# Side-chain swaps in a nanobody against dihydrolipoamide dehydrogenase

An aspartate on one strand of the target, dihydrolipoamide dehydrogenase from Bacteroidota, meets two loops of the starting nanobody at once. Around it, strands and loops mix acidic, polar and hydrophobic side chains. All structures and outcomes here are computed, not measured.

Target sequence: MKKLFSILFMTTFLFAACEGDQGPQGPPGPPGEDGFDGIDGLGYTYEQTFNFDYFADTNTYSYFINIPDEVATVNPQADAVLVYRLEVVEDNDGNDVDTWSLIPQNFFLDEGTIQYVYNHTAGDVEVLIDGNFDLSNLDSFFVENQTFRIVVLPSDTFAEDTGINVSSYNAVMNALDLKESDVKKVEAIK

Starting nanobody: QVQLQESGGGLVQAGGSLRLSCAASGTTFRIIWMGWYRQAPGKERELVAGINSGGYTLYADSVKSRFTISRDNAKNTVYLQMNSLKPEDTAVYYCAAALFRDHGKRYWGQGTQVTVSS

A model of the two together, with the target as the first chain:
Amino acid sequence: MKKLFSILFMTTFLFAACEGDQGPQGPPGPPGEDGFDGIDGLGYTYEQTFNFDYFADTNTYSYFINIPDEVATVNPQADAVLVYRLEVVEDNDGNDVDTWSLIPQNFFLDEGTIQYVYNHTAGDVEVLIDGNFDLSNLDSFFVENQTFRIVVLPSDTFAEDTGINVSSYNAVMNALDLKESDVKKVEAIK
Amino acid sequence: QVQLQESGGGLVQAGGSLRLSCAASGTTFRIIWMGWYRQAPGKERELVAGINSGGYTLYADSVKSRFTISRDNAKNTVYLQMNSLKPEDTAVYYCAAALFRDHGKRYWGQGTQVTVSS
Repeated sequence: MKKLFSILFMTTFLFAACEGDQGPQGPPGPPGEDGFDGIDGLGYTYEQTFNFDYFADTNTYSYFINIPDEVATVNPQADAVLVYRLEVVEDNDGNDVDTWSLIPQNFFLDEGTIQYVYNHTAGDVEVLIDGNFDLSNLDSFFVENQTFRIVVLPSDTFAEDTGINVSSYNAVMNALDLKESDVKKVEAIK
Repeated sequence: QVQLQESGGGLVQAGGSLRLSCAASGTTFRIIWMGWYRQAPGKERELVAGINSGGYTLYADSVKSRFTISRDNAKNTVYLQMNSLKPEDTAVYYCAAALFRDHGKRYWGQGTQVTVSS
């Protein structure tokens, strides 16, 4: 095996957050700004549903989520990549509500603790589950039909110094002026 | 490129103890698993003990209750406390690690000799 992973590995060593928000108050766009993907809606948010793969020798679950080619603005040295996990919960009225939890996310179970974590390159995101007990029979609630949303924060809108609460999916979408219709749904890789 | 630096090997009398250490460097990726293998002359390399970043440990049956693996995630360092050593534990001990993005592959240290005299 030629050390291709080492080359990719070295290119991801220097991920860096970029400075704050550029301010959104540009002039109104020309006709056709709705659905215009080249400037405002260029693939900043996408969603994938998948089943995790179990790796017995490390006792972990993992899955790679590709960053679509049309997301050409991902710069691993400047852009931030945020990953949110879907949980459907019941509100006080008995209605199902989608919630988006920022990774890392911990669960304290009777057997012990699990954690969702991630890392990324310019081309993909790996989501991983580890824990302090044997995960081979982890409940399917945690590992099957899992939905994640990935939000790329471009360097000119990075929220570290702008007050954007990155733990809130809705706050990030609002800061990027993105709607649910802008979320690109990506099919799982076979 | 990840580098693994072992220390703590040596010569010890049967019934004695040694503590091996292995520090990993050269990566910003999370090290999801670290462990120790050993290889005696003429034998295949065998897993001795492993620990993942979540704290789950596995031991070979031949070392259970005598060896304890632990790790310091902040230092990317794994330790093997070896107690009640037997001549059968004589081997070169290799540190190994698995990373994010390549959790099916093992990165290896140079090895450290442990010799248990009777």

Numbering runs sequentially along each chain, not by an antibody scheme. Each candidate carries one swap in the parent, the best binder so far.

## L to F at position 99

The binder's L99, in CDR3, has no steady target contact. Could a swap to F strengthen binding?

Result: No, predicted binding stays about level, and the parent is kept. F99 finds no steady partner either, so the ring probably adds nothing to the interface.

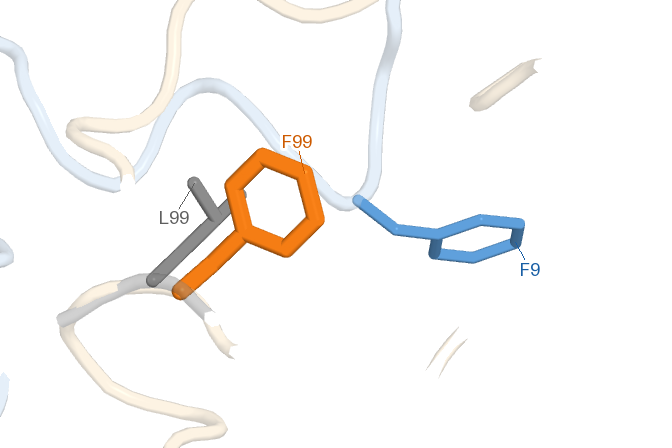
L to F at position 99 near target F9, with the old side chain gray, the new one orange and the target blue. These views use one predicted model apiece and draw its polar contacts as dashes; the text counts only contacts that most of the models share.

## T to L at position 28

The binder's T28, in CDR1, makes no lasting contact. Imagine a candidate differing only by L here: how would its affinity compare?

Result: Predicted affinity is comparable, so the parent stays. L28 also fails to engage the target, apparently leaving its hydrophobic surface unused.

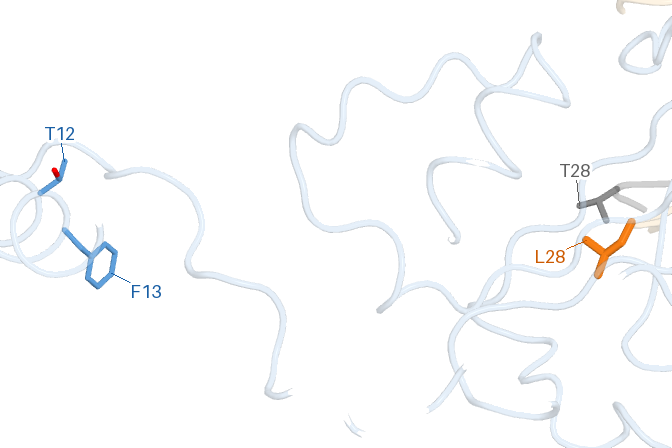
T to L at position 28, with target T12 and F13.

## T to R at position 28

Is complex formation favored or disfavored when the same unengaged T28 becomes R?

Result: Neither, by prediction, and T28 remains. R28 forms no steady contact, suggesting that its charge finds no acidic partner.

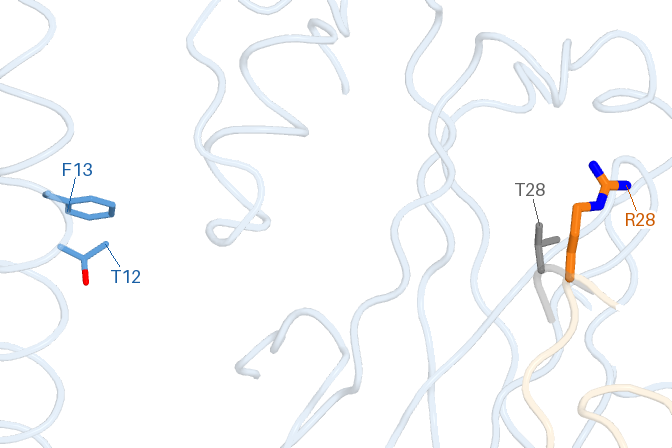
T to R at position 28, with target T12 and F13.

## N to W at position 52

The binder's N52, in CDR2, hydrogen-bonds to the backbone of target G131. Does a candidate with W bind more tightly than the parent?

Result: No, it is predicted to bind far less tightly and is dropped. No reliable binding arrangement emerges. The bulky indole probably cannot fit where the small amide meets the backbone.

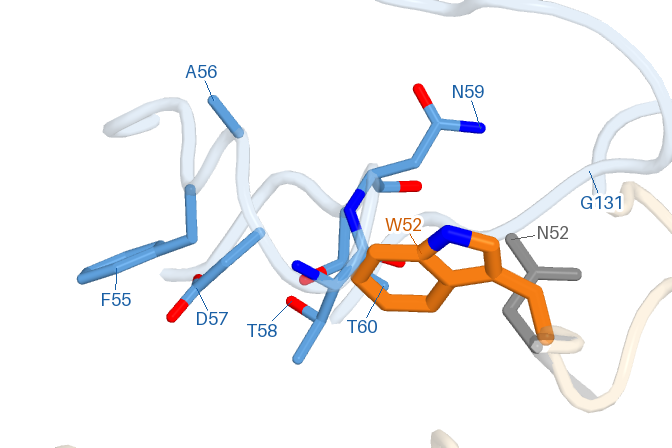
N to W at position 52, overlaid on the parent's pose, with target residues including T58, N59 and G131.

## F to Y at position 29

The binder's F29, in CDR1, rests against target N119. Could a swap to Y boost binding?

Result: Yes, predicted binding improves, and Y29 is carried forward. It only grazes N119, while binder R101 gains contact with that residue. The benefit may be indirect, since the tyrosine's own contacts do not explain it.

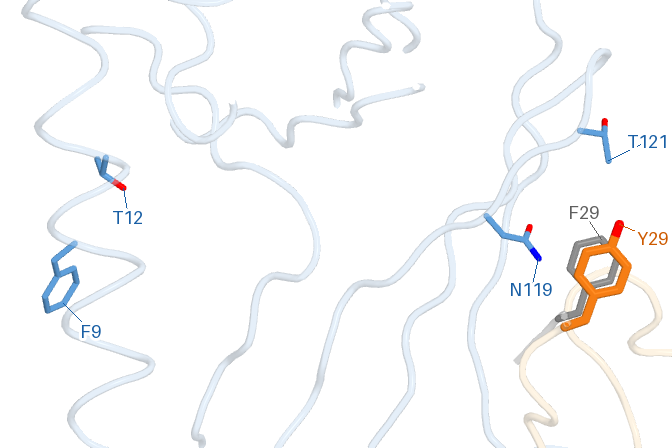
F to Y at position 29, with target F9, T12, N119 and T121.

## R to M at position 106

The binder's R106, in CDR3, forms a salt bridge with target D57. With M here instead, how would affinity compare?

Result: Predicted affinity is lower, so R106 stays. Uncharged M106 has no steady contact, and the lost charge pair is the likely cost.

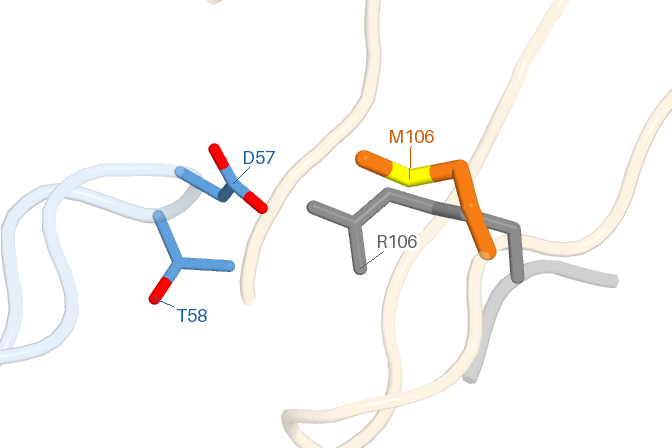
R to M at position 106, with target D57 and T58.

## R to K at position 101

The binder's R101, in CDR3, touches target F64 and N119, hydrogen-bonds to N119, pairs with the charge of D124 and makes a backbone hydrogen bond with E126. Does a swap to K favor or disfavor the complex?

Result: The complex is predicted to be disfavored, and R101 stays. K101 keeps the F64, D124 and E126 interactions but loses N119, while it and binder Y29 both gain target T121. Charge alone seems insufficient, as arginine's broad guanidinium can serve more partners.

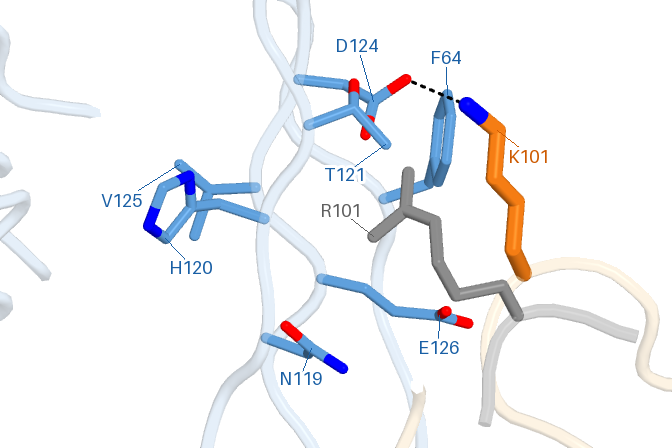
R to K at position 101, with target residues including F64, N119, T121, D124 and E126.

## Y to L at position 56

The binder's Y56, in CDR2, lies against target N59, N132, F133 and D134. Does the L candidate bind more tightly?

Result: No, predicted binding is far weaker, and the parent stands. The candidate cannot be placed with confidence. Leucine probably cannot cover this patch as a flat ring does.

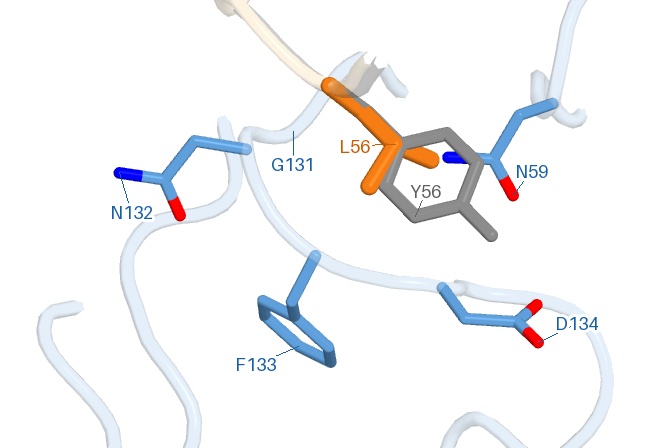
Y to L at position 56, overlaid on the parent's pose, with target N59 and G131 through D134.

## H to F at position 103

The binder's H103, in CDR3, contacts target F55 and S62 and hydrogen-bonds to S62 and E126. Could F strengthen binding?

Result: No, computed binding falls sharply, so H103 stays. No dependable pose is found. Phenylalanine keeps a ring but lacks the hydrogen-bonding nitrogens that this partly polar spot probably needs.

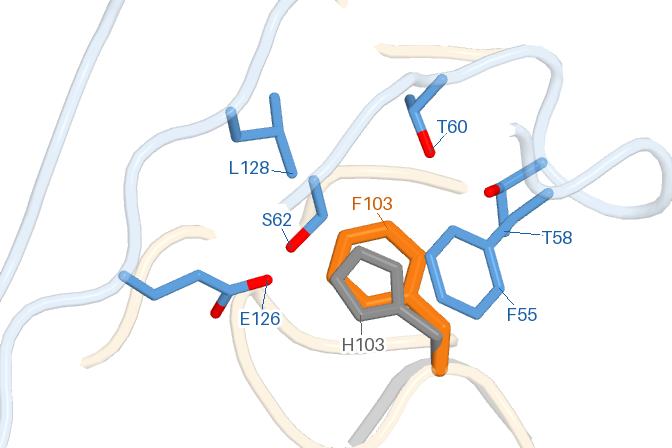
H to F at position 103, overlaid on the parent's pose, with target residues including F55, S62 and E126.

## G to N at position 54

The binder's G54, in CDR2, makes a backbone hydrogen bond with target D130. Imagine N in its place: how would affinity compare?

Result: Predicted affinity is far lower, and G54 remains. The candidate's placement is uncertain. A side chain may crowd the target or disturb a loop shape that glycine permits.

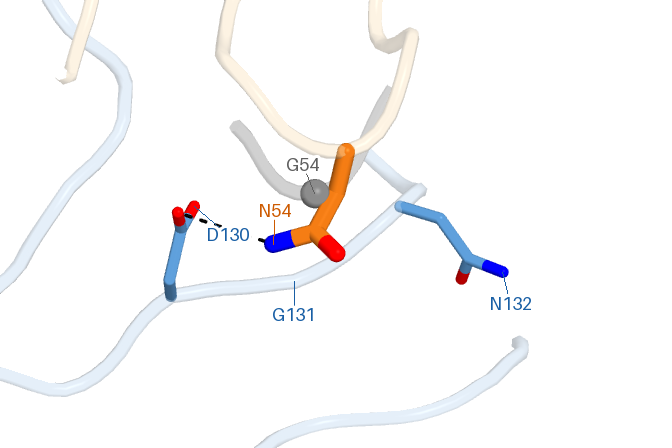
G to N at position 54, with target D130, G131 and N132.

## Y to T at position 56

The binder's Y56 spans target N59 and the loop from N132 to D134. Is complex formation favored or disfavored by T?

Result: It is strongly disfavored in the prediction, and the swap is discarded. No convincing complex appears. Threonine has a hydroxyl but probably lacks the necessary reach and surface.

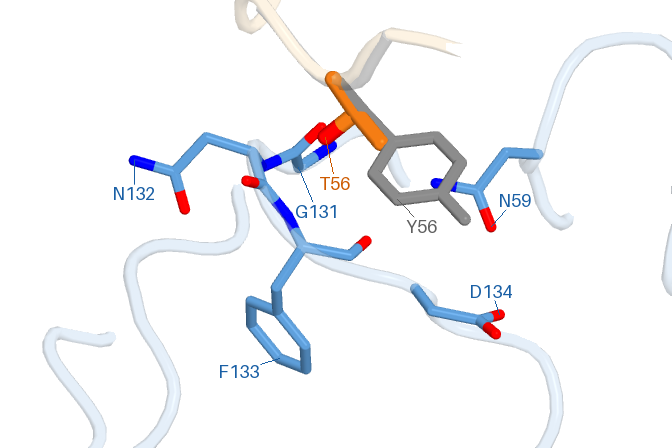
Y to T at position 56, overlaid on the parent's pose, with target N59 and G131 through D134.

## F to L at position 100

The binder's F100, in CDR3, covers target strand residues V117, Y118, N119, E126 and L128. Does the L candidate bind more tightly?

Result: No, it is predicted to bind less tightly, so F100 stays. L100 retains only N119, although binder R101 now presses against target E126. Shorter, branched leucine probably leaves the patch underfilled.

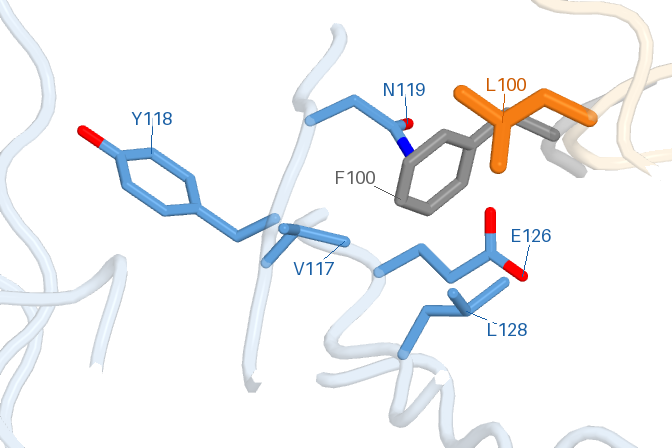
F to L at position 100, with target V117, Y118, N119, E126 and L128.

## S to H at position 53

The binder's S53, in CDR2, hydrogen-bonds to target D130. Could H boost binding?

Result: Yes, predicted binding improves, and H53 joins Y29 in the parent. H53 merely brushes D130, and binder R101 loses its packing against target N119. These contacts do not explain the gain.

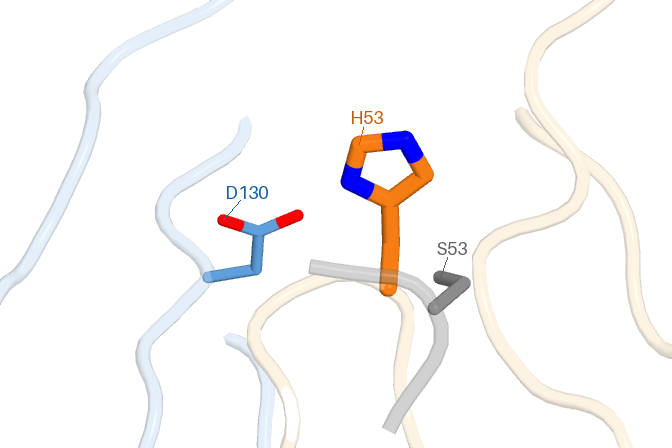
S to H at position 53, with target D130.

## F to L at position 100, alongside H53

In this parent, F100 still touches target V117, Y118, N119, E126 and L128. How would affinity compare with L here?

Result: Predicted affinity is again lower, and the parent is kept. L100 reaches only N119 and L128, while binder R101 gains packing and a hydrogen bond with N119. That apparently cannot offset the reduced coverage.

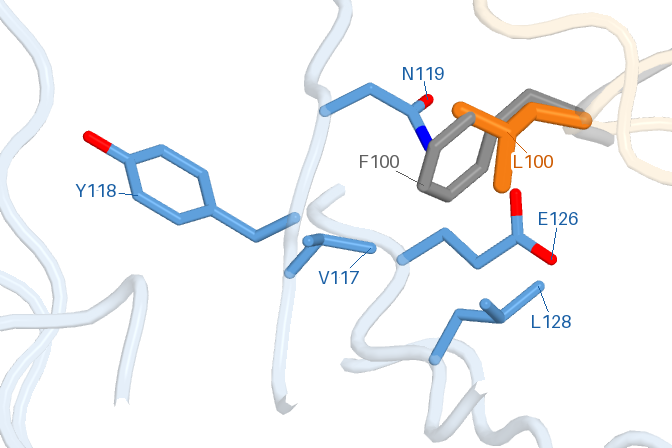
F to L at position 100, with target V117 through N119, E126 and L128.

## Y to V at position 56

The binder's Y56 rests against target N59, N132, F133 and D134. Is complex formation favored or disfavored by a swap to V?

Result: It is predicted to be strongly disfavored, so Y56 stays. The candidate settles into no reliable position. With leucine, threonine and valine all faring poorly, this patch probably needs the reach and flat surface of an aromatic ring.

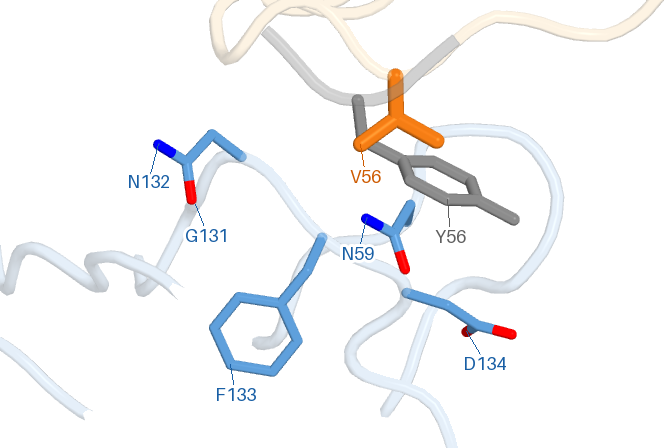
Y to V at position 56, overlaid on the parent's pose, with target N59 and G131 through D134.

## F to M at position 100

The binder's F100 sits across target V117, Y118, N119, E126 and L128. Does the M candidate bind more tightly than the parent?

Result: Yes, it is predicted to bind more tightly, and M100 is adopted. It keeps all those contacts, and binder R101 gains packing and a hydrogen bond with N119. Long, flexible methionine may span the patch as leucine cannot, while leaving R101 more room than the ring does.

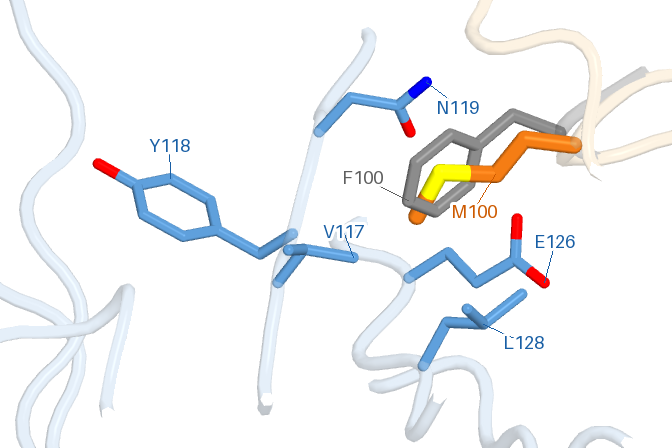
F to M at position 100, with target V117, Y118, N119, E126 and L128.

## The final design and what the target favors

The best design combines F to Y at position 29, S to H at position 53 and F to M at position 100. It is predicted to bind far better than the start, with moderate confidence in the modelled interface.

Final nanobody: QVQLQESGGGLVQAGGSLRLSCAASGTTYRIIWMGWYRQAPGKERELVAGINHGGYTLYADSVKSRFTISRDNAKNTVYLQMNSLKPEDTAVYYCAAALMRDHGKRYWGQGTQVTVSS

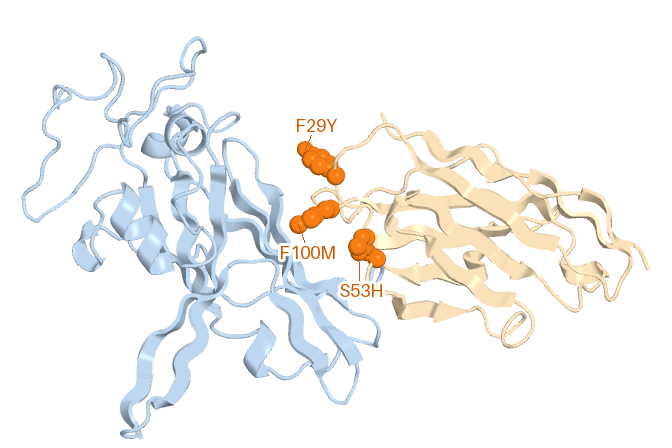
The final complex, with the target pale blue, the binder pale orange and the changed side chains as orange spheres.

In CDR3, the predictions favor a hydrophobic side chain at 100 that spans target V117 to L128, with methionine ahead of phenylalanine. They favor arginines at 101 and 106, facing target D124 and D57, and histidine at 103 against target F55 and E126.

In CDR2, they favor compact N52 and G54 hydrogen-bonding around target D130 and G131, and the Y56 ring against the adjoining loop. Binder Y29 and H53 help for unclear reasons. In CDR1, R30 pairs with target D130, while I32 and W33 touch target T58, though none of these is varied.

The predictions argue against added bulk at binder positions 52 and 54, smaller nonaromatic residues at 56, leucine at 100, lysine at 101, phenylalanine at 103 and losing the charge at 106. The swaps at 28 and 99, which lack steady target contact, make little predicted difference.